Biochemist: The target is a bacterial CYTH domain-containing protein.

Target sequence: MEIERKFLIRSLPEQLDSFPFHQIEQGYLCTEPVVRIRRQDEDYYLTYKSRGLMVREEYNLPLTREAWLHLRPKADGILITKKRYLIPLPPHHTIELDIFEGELAPLILAEVEFDTEEEAKAFVPPEWFGEDVTYSDRYHNSVLSRGISSLPERPLP

Starting minibinder: QSRLEQIEEAGKEAMTKQMQIFAEKLAATDDKKELEKVKKNFIKTPEGLIKEFDKLMKEELIKEANQ

Computed backbone of the complex, before any changes:
Amino acid sequence: MEIERKFLIRSLPEQLDSFPFHQIEQGYLCTEPVVRIRRQDEDYYLTYKSRGLMVREEYNLPLTREAWLHLRPKADGILITKKRYLIPLPPHHTIELDIFEGELAPLILAEVEFDTEEEAKAFVPPEWFGEDVTYSDRYHNSVLSRGISSLPERPLP
Amino acid sequence: QSRLEQIEEAGKEAMTKQMQIFAEKLAATDDKKELEKVKKNFIKTPEGLIKEFDKLMKEELIKEANQ
């Protein structure tokens, strides 16, 4: 079970480079439900996420590098690249701050995962978060996998 | 290991197996039309497995509540 909310940001946090990050490359075999292949640093995965917006079932299968290389050219749409920074949000949350690269640059999205729907609904974002886009079709996997021409125009920090 | 944990573990194992079969079939398929058939044919199986194991979990919770 995965429960998450997604936000645009108003500004970048101070000392962003002090936080650890993952380098991510990913492609979609299906966007609803999600069937995704991903390279995260030197780890490779096939992911299934059930239908949903805030709440989804999620299953991950580790892939070998060889399997990743065979599957990569078979993804639909564009391959998405981004840096995912891991930023603590006390008392017990972690912000995943995605800075998109390539065609989707300079899109930046913040994601926060929750243990319960009640916790997700009660969450008050820090002031540097912007619009809540959890339920926005524009930032759904199907739109992002289509590339830059589909993105809405918005202010960036 | 409880009965609920056994059901949950069986569901995860079943899903992992289907994802492995899907990954292998995709890797073996190069023709674009056949690739689209493989993608379509395997998308619905995980949805069915999730529903089946969710039902088993709910039935087990009811049994435990009645004991």
């Amino acid at each position: 079970m995965e429960i998450e909310r997604k936000f645009l940001i108003r500004s970048l946090p101070e000392q962003l480079d002090s936080f650890p990050f993952h380098q991510i490359e990913q492609g979609y075999l299906c966007t609803e439900p999600v069937v995704r292949i991903r390279r995260q640093d030197e780890d490779y995965y096939l992911t299934y996420k059930s239908r949903g917006l805030m709440v989804r079932e999620e299953y991950n299968l580790p892939l070998t590098r060889e399997a990743w290389l065979h599957l990569r050219p078979k993804a639909d749409g564009i391959l998405i690249t981004k840096k995912r920074y891991l930023i603590p949000l006390p008392p017990h949350h972690t912000i995943e701050l995605d800075i998109f690269e390539g065609e989707l640059a300079p899109l930046i999205l913040a994601e926060v995962e929750f243990d319960t729907e009640e916790e997700a609904k009660a969450f008050v974002p820090p002031e540097w978060f912007g619009e809540d886009v959890t339920y926005s079709d524009r930032y759904h996997n199907s739109v992002l996998s289509r590339g830059i021409s589909s993105l809405p125009e918005r202010p960036l920090p | 290991q409880s009965r609920l944990e056994q059901i949950e573990e069986a569901g995860k194992e079943a899903m992992t197996k289907q994802m492995q079969i899907f990954a292998e079939k995709l890797a073996a398929t190069d023709d674009k039309k056949e690739l689209e058939k493989v993608k379509k044919n395997f998308i619905k199986t995980p949805e069915g497995l999730i529903k089946e194991f969710d039902k088993l979990m709910k039935e087990e919770l009811i049994k435990e509540a009645n004991q």

Structural biologist: All structures and effects on binding here are model predictions, with no measurements behind them.

Biochemist: The first step is Met15Leu, in the binder's first helix, where methionine packs against the target's Tyr59. Is it harmful or helpful to the complex?

Structural biologist: Very harmful, the model predicts. It cannot place the variant reliably, so the new contacts are unknown. Leucine may fit this spot less well than the flexible methionine.

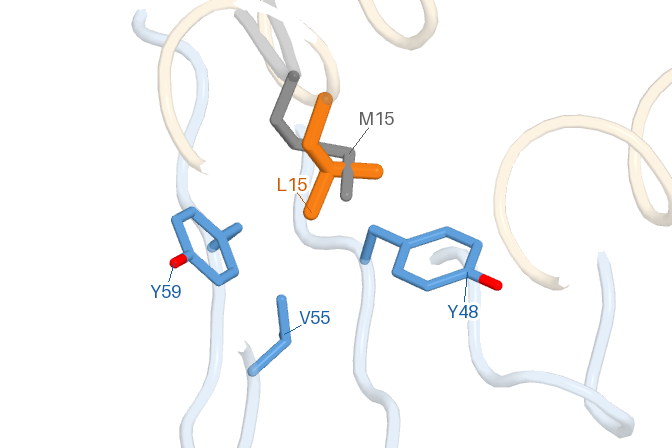
Met15Leu near the target's Tyr48, Val55 and Tyr59, with the old side chain gray, the new one orange and target residues blue. The close-ups each come from a single predicted structure, whose polar contacts are dashed; the discussion ignores those that don't recur across predictions.

Biochemist: Glu47, in the binder's second helix, forms a salt bridge with the target's Arg51. Is binding worse or better with Glu47Arg?

Structural biologist: Worse, as predicted. Arginine only grazes the target's Tyr48, and losing the pairing of opposite charges is the likely cost.

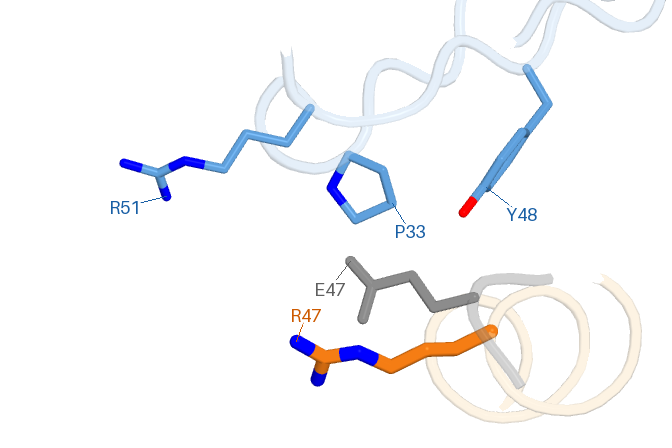
Glu47Arg with the target's Pro33, Tyr48 and Arg51.

Biochemist: Next door, the binder's Pro46 rests on the target's Tyr48. Would Pro46Lys bind any differently from the best design so far?

Structural biologist: Yes, predicted binding is far weaker, and no dependable arrangement emerges. A long, charged side chain probably has trouble fitting against that ring.

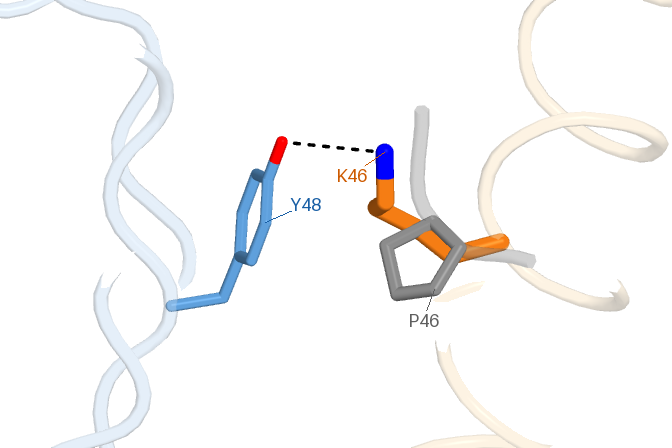
Pro46Lys beside the target's Tyr48.

Biochemist: Further along that helix, Ile50 packs against the target's Tyr48, Glu57 and Tyr59. If Ile50Met were the only difference, would binding remain the same?

Structural biologist: No, it is expected to decrease. Methionine keeps Tyr48 and Glu57 but loses Tyr59, suggesting that branched isoleucine fills the space between the tyrosines better.

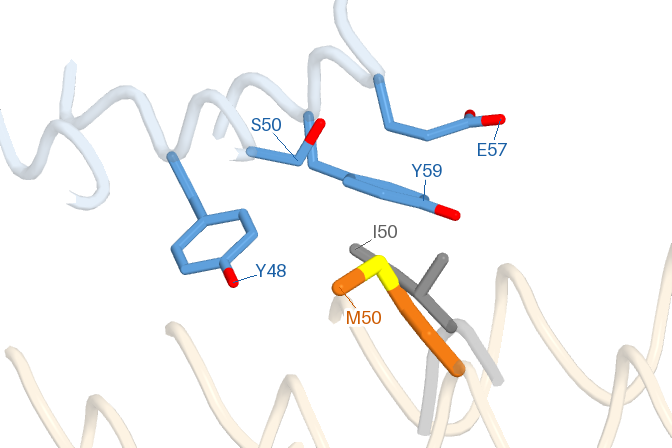
Ile50Met among the target's Tyr48, Ser50, Glu57 and Tyr59.

Biochemist: Back to the binder's Glu47, partner of the target's Arg51. If we swap in Glu47Leu, does the binder hold on any differently?

Structural biologist: Yes, it loses much of its modelled hold. Leucine just brushes the target's Tyr48, while binder Leu26 loses target Leu29 and binder Ile50 loses target Tyr59. Since a neutral replacement suffers too, the missing salt bridge seems a better explanation than repulsion alone.

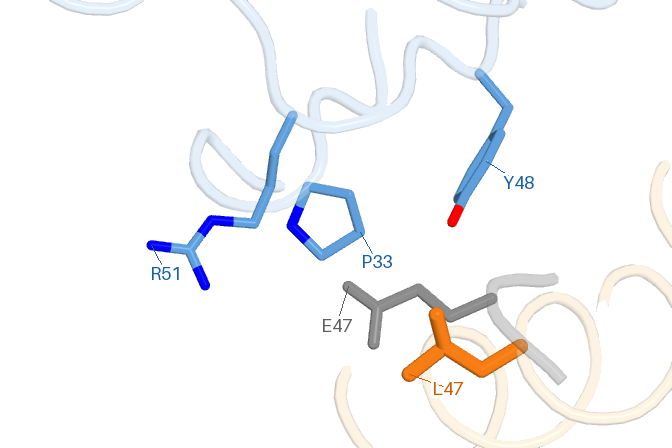
Glu47Leu with the target's Pro33, Tyr48 and Arg51.

Biochemist: Met15Phe puts a ring where the binder's methionine meets the target's Tyr59. Is this variant worse at binding than the best design so far?

Structural biologist: Yes, far worse by prediction, with no trustworthy placement on the target. Aromatic rings can pack well together, but this one may be too bulky here.

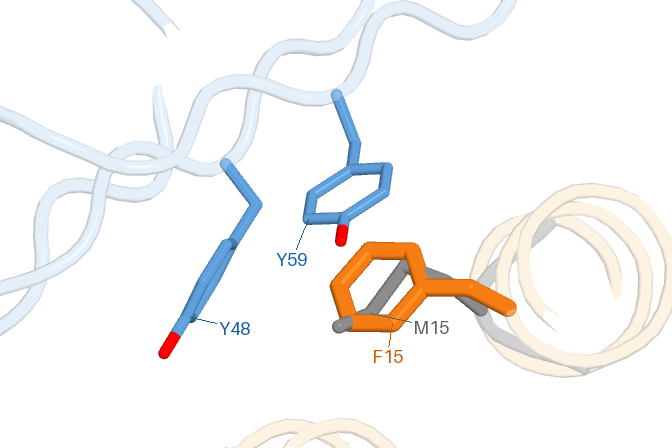
Met15Phe near the target's Tyr48 and Tyr59.

Biochemist: Met19, in the binder's first helix, lies across the target's strand residues Leu46, Thr47, Tyr48, Tyr59, Asn60 and Leu61. Is Met19Arg harmful or helpful?

Structural biologist: Severely harmful in the model, which finds no convincing complex. Burying a charge in that largely nonpolar patch is probably too costly.

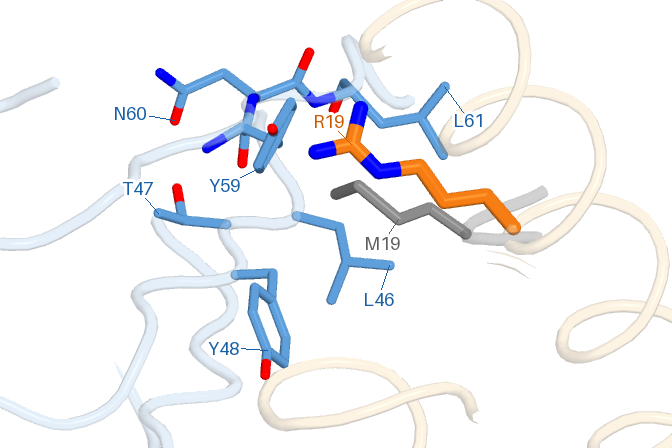
Met19Arg laid onto the earlier design's pose, with the target's Leu46, Thr47, Tyr48, Tyr59, Asn60 and Leu61.

Biochemist: Leu35, in the binder's second helix, leans on the target's Lys74. Is binding worse or better with Leu35Ile?

Structural biologist: Better, according to the prediction, so this becomes the best design so far. Isoleucine still meets Lys74, and packing appears elsewhere: binder Phe22 with target Leu46, binder Leu26 with Lys74, and binder Phe42 with target Tyr48. The altered branching may let both helices settle more snugly.

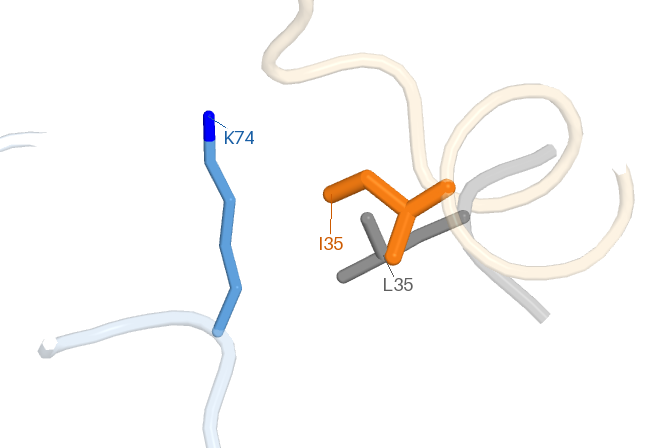
Leu35Ile beside the target's Lys74.

Biochemist: Phe53, also in the second helix, has no lasting contact with the target. Would adding Phe53Met change binding?

Structural biologist: No, it is expected to bind essentially as before. Methionine only skims the target's Tyr59, apparently too lightly to matter. Phe53 stays.

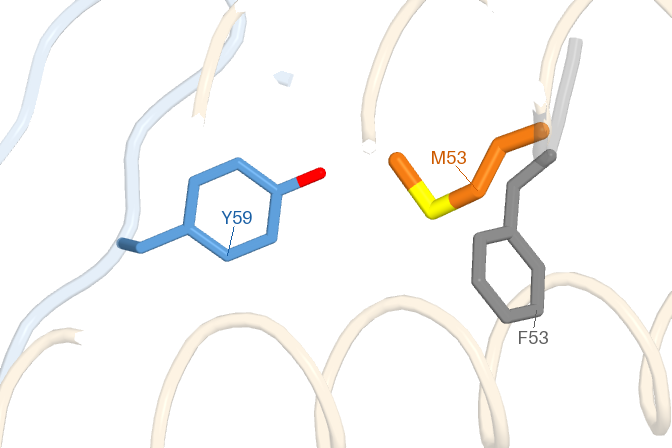
Phe53Met near the target's Tyr59.

Biochemist: Lys39, in the same helix, packs on the target's Leu29, hydrogen-bonds to its Lys74 backbone and forms a salt bridge with its Asp76. With Lys39Arg as the only difference, would binding remain the same?

Structural biologist: No, computed binding falls sharply. Arginine keeps both polar links but trades packing on Leu29 for a hydrogen bond to its backbone, and binder Leu26 stops packing on Lys74. Lost packing may contribute, though the contacts hardly explain so large a drop.

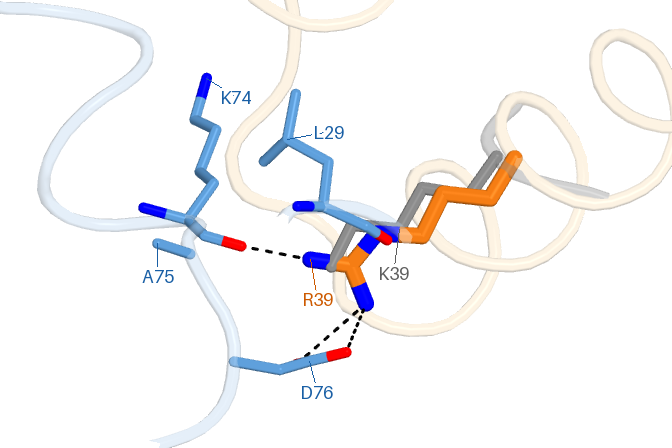
Lys39Arg with the target's Leu29, Lys74, Ala75 and Asp76.

Biochemist: Ala27, in the binder's first helix, touches the target's His70 and Leu71 and makes a backbone hydrogen bond to its Lys74. If we swap in Ala27Val, does the binder hold on differently?

Structural biologist: Not really; the predicted hold is about the same. Valine keeps those contacts and adds the target's Ala67, but binder Leu26 loses its packing on Lys74. Gain and loss may cancel, and Ala27 stays.

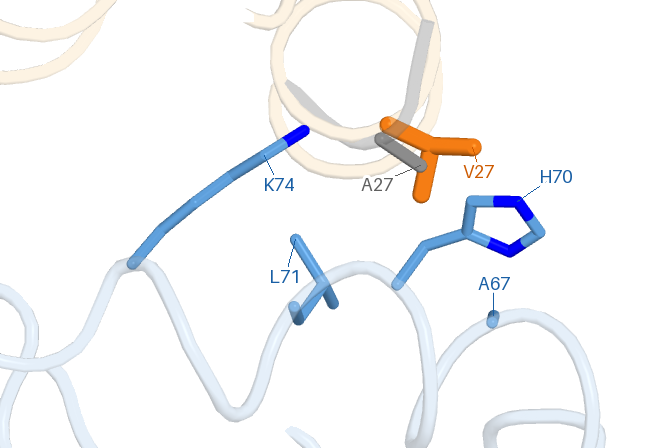
Ala27Val with the target's Ala67, His70, Leu71 and Lys74.

Biochemist: Pro46Ala replaces the binder's proline against the target's Tyr48. Is this variant worse at binding than the best design so far?

Structural biologist: No, it is predicted to be better, and it is carried forward along with Leu35Ile. Alanine still packs on Tyr48, and binder Ile50 gains the target's Ser50. Alanine is compact, unlike lysine, and restores the backbone NH that proline lacks, plausibly allowing a more regular helix.

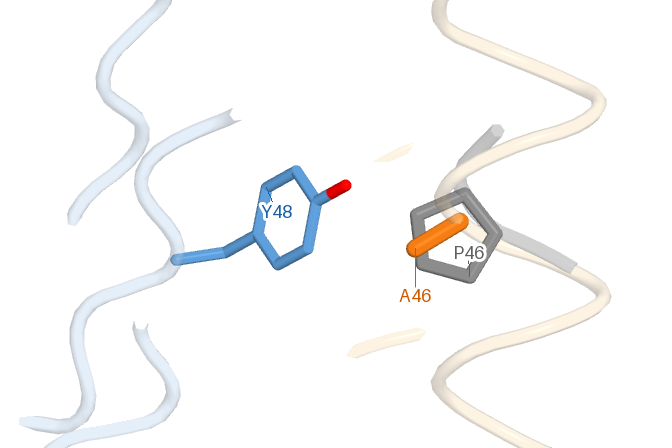
Pro46Ala beside the target's Tyr48.

Biochemist: Asp30, in the loop between the binder's helices, forms a salt bridge with the target's Lys74. Is Asp30Ser harmful or helpful?

Structural biologist: Neither; it is roughly neutral in the model. Serine makes no persistent target contact, and binder Ile50 loses target Ser50. This bridge may be worth little because Lys74 has other partners. Asp30 stays.

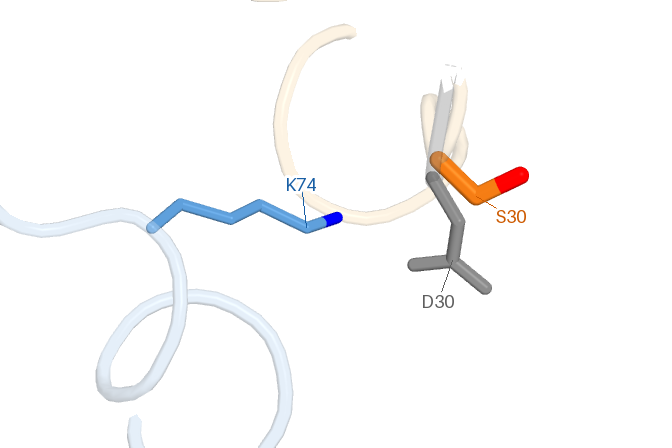
Asp30Ser near the target's Lys74.

Biochemist: Met19Asn changes the binder residue that spans the target's strands around Leu46, Tyr48 and Leu61. Is binding worse or better?

Structural biologist: Far worse, the model says. Asparagine hydrogen-bonds to the target's Tyr59 backbone but packs only on Leu46 and Leu61. Binder Leu26 also loses its packing on target Lys74, and binder Ile50 on target Ser50. Together with arginine, this suggests the site needs a long, nonpolar side chain.

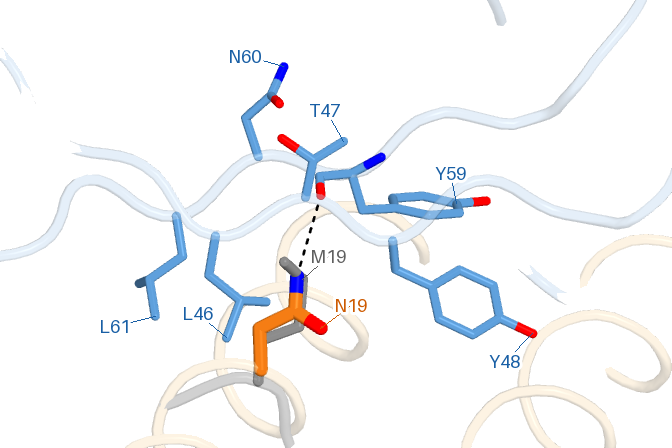
Met19Asn with the target's Leu46, Thr47, Tyr48, Tyr59, Asn60 and Leu61.

Biochemist: This step is Lys39Arg again, now with Ala46 present. The binder's lysine still engages the target's Leu29, Lys74 and Asp76. Would the variant bind any differently from the best design so far?

Structural biologist: No, predicted binding is essentially unchanged. Arginine keeps the Asp76 bridge and bonds to the Leu29 backbone, but loses the Leu29 packing and the Lys74 bond. Binder Glu36 is no longer close to the like-charged Asp76, which may compensate. The effect seems to depend on the surrounding design, and Lys39 stays.

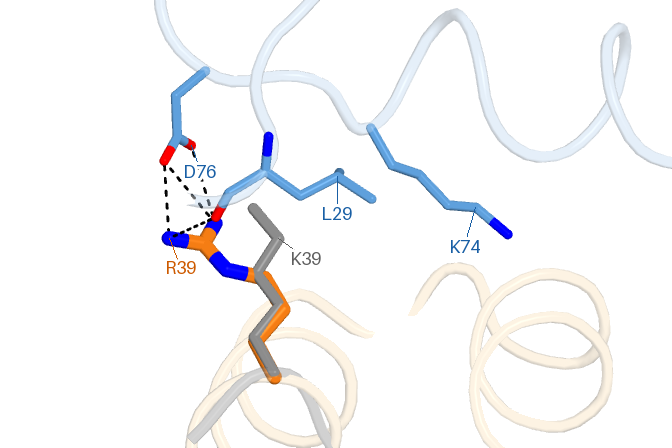
Lys39Arg with the target's Leu29, Lys74 and Asp76.

Biochemist: The binder's Met15 now packs on the target's Tyr48 as well as Tyr59. If Met15Val were the only difference, would binding remain the same?

Structural biologist: Yes, it is expected to stay about the same. Valine keeps both tyrosines. Binder Ile50 gains target Val55 and binder Met57 gains target Met54, while binder Lys12 nears the like-charged target Arg56. Valine may be small enough to fit where leucine and phenylalanine do not, but those belong to the starting design, so the comparison is uncertain. Met15 stays.

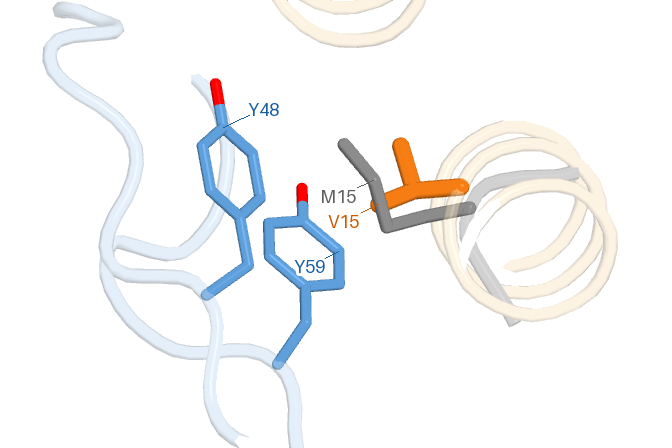
Met15Val with the target's Tyr48 and Tyr59.

Biochemist: Which design is best overall?

Structural biologist: Leu35Ile/Pro46Ala, which is predicted to bind far better than the start, with a confidently modelled interface.

Final sequence: QSRLEQIEEAGKEAMTKQMQIFAEKLAATDDKKEIEKVKKNFIKTAEGLIKEFDKLMKEELIKEANQ

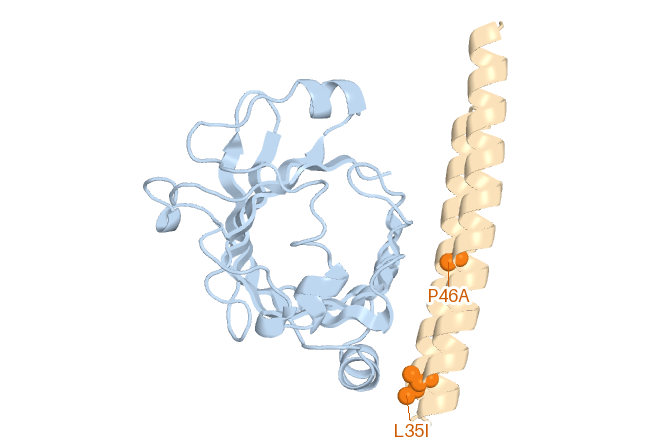
The whole final complex, target pale blue and binder pale orange, with the side chains that differ from the start as orange spheres.

Biochemist: So what does this target want from a binder?

Structural biologist: The predictions favor nonpolar packing around the target's Tyr48 and Tyr59, supplied by the binder's Met19, Ile50, a small Ala46, and methionine or valine at 15. Binder Phe22, Leu26, Phe42 and Ile43 extend that surface, though no substitution tests them. They also favor binder Ile35 against target Lys74, binder Glu47 opposite target Arg51, and lysine at 39 as the safer partner for target Asp76. Binder positions 27, 30 and 53 look more tolerant.

The changes they argue against are polar or charged residues at 19, lysine at 46, leucine or phenylalanine at 15, methionine at 50, and giving up the negative charge at 47.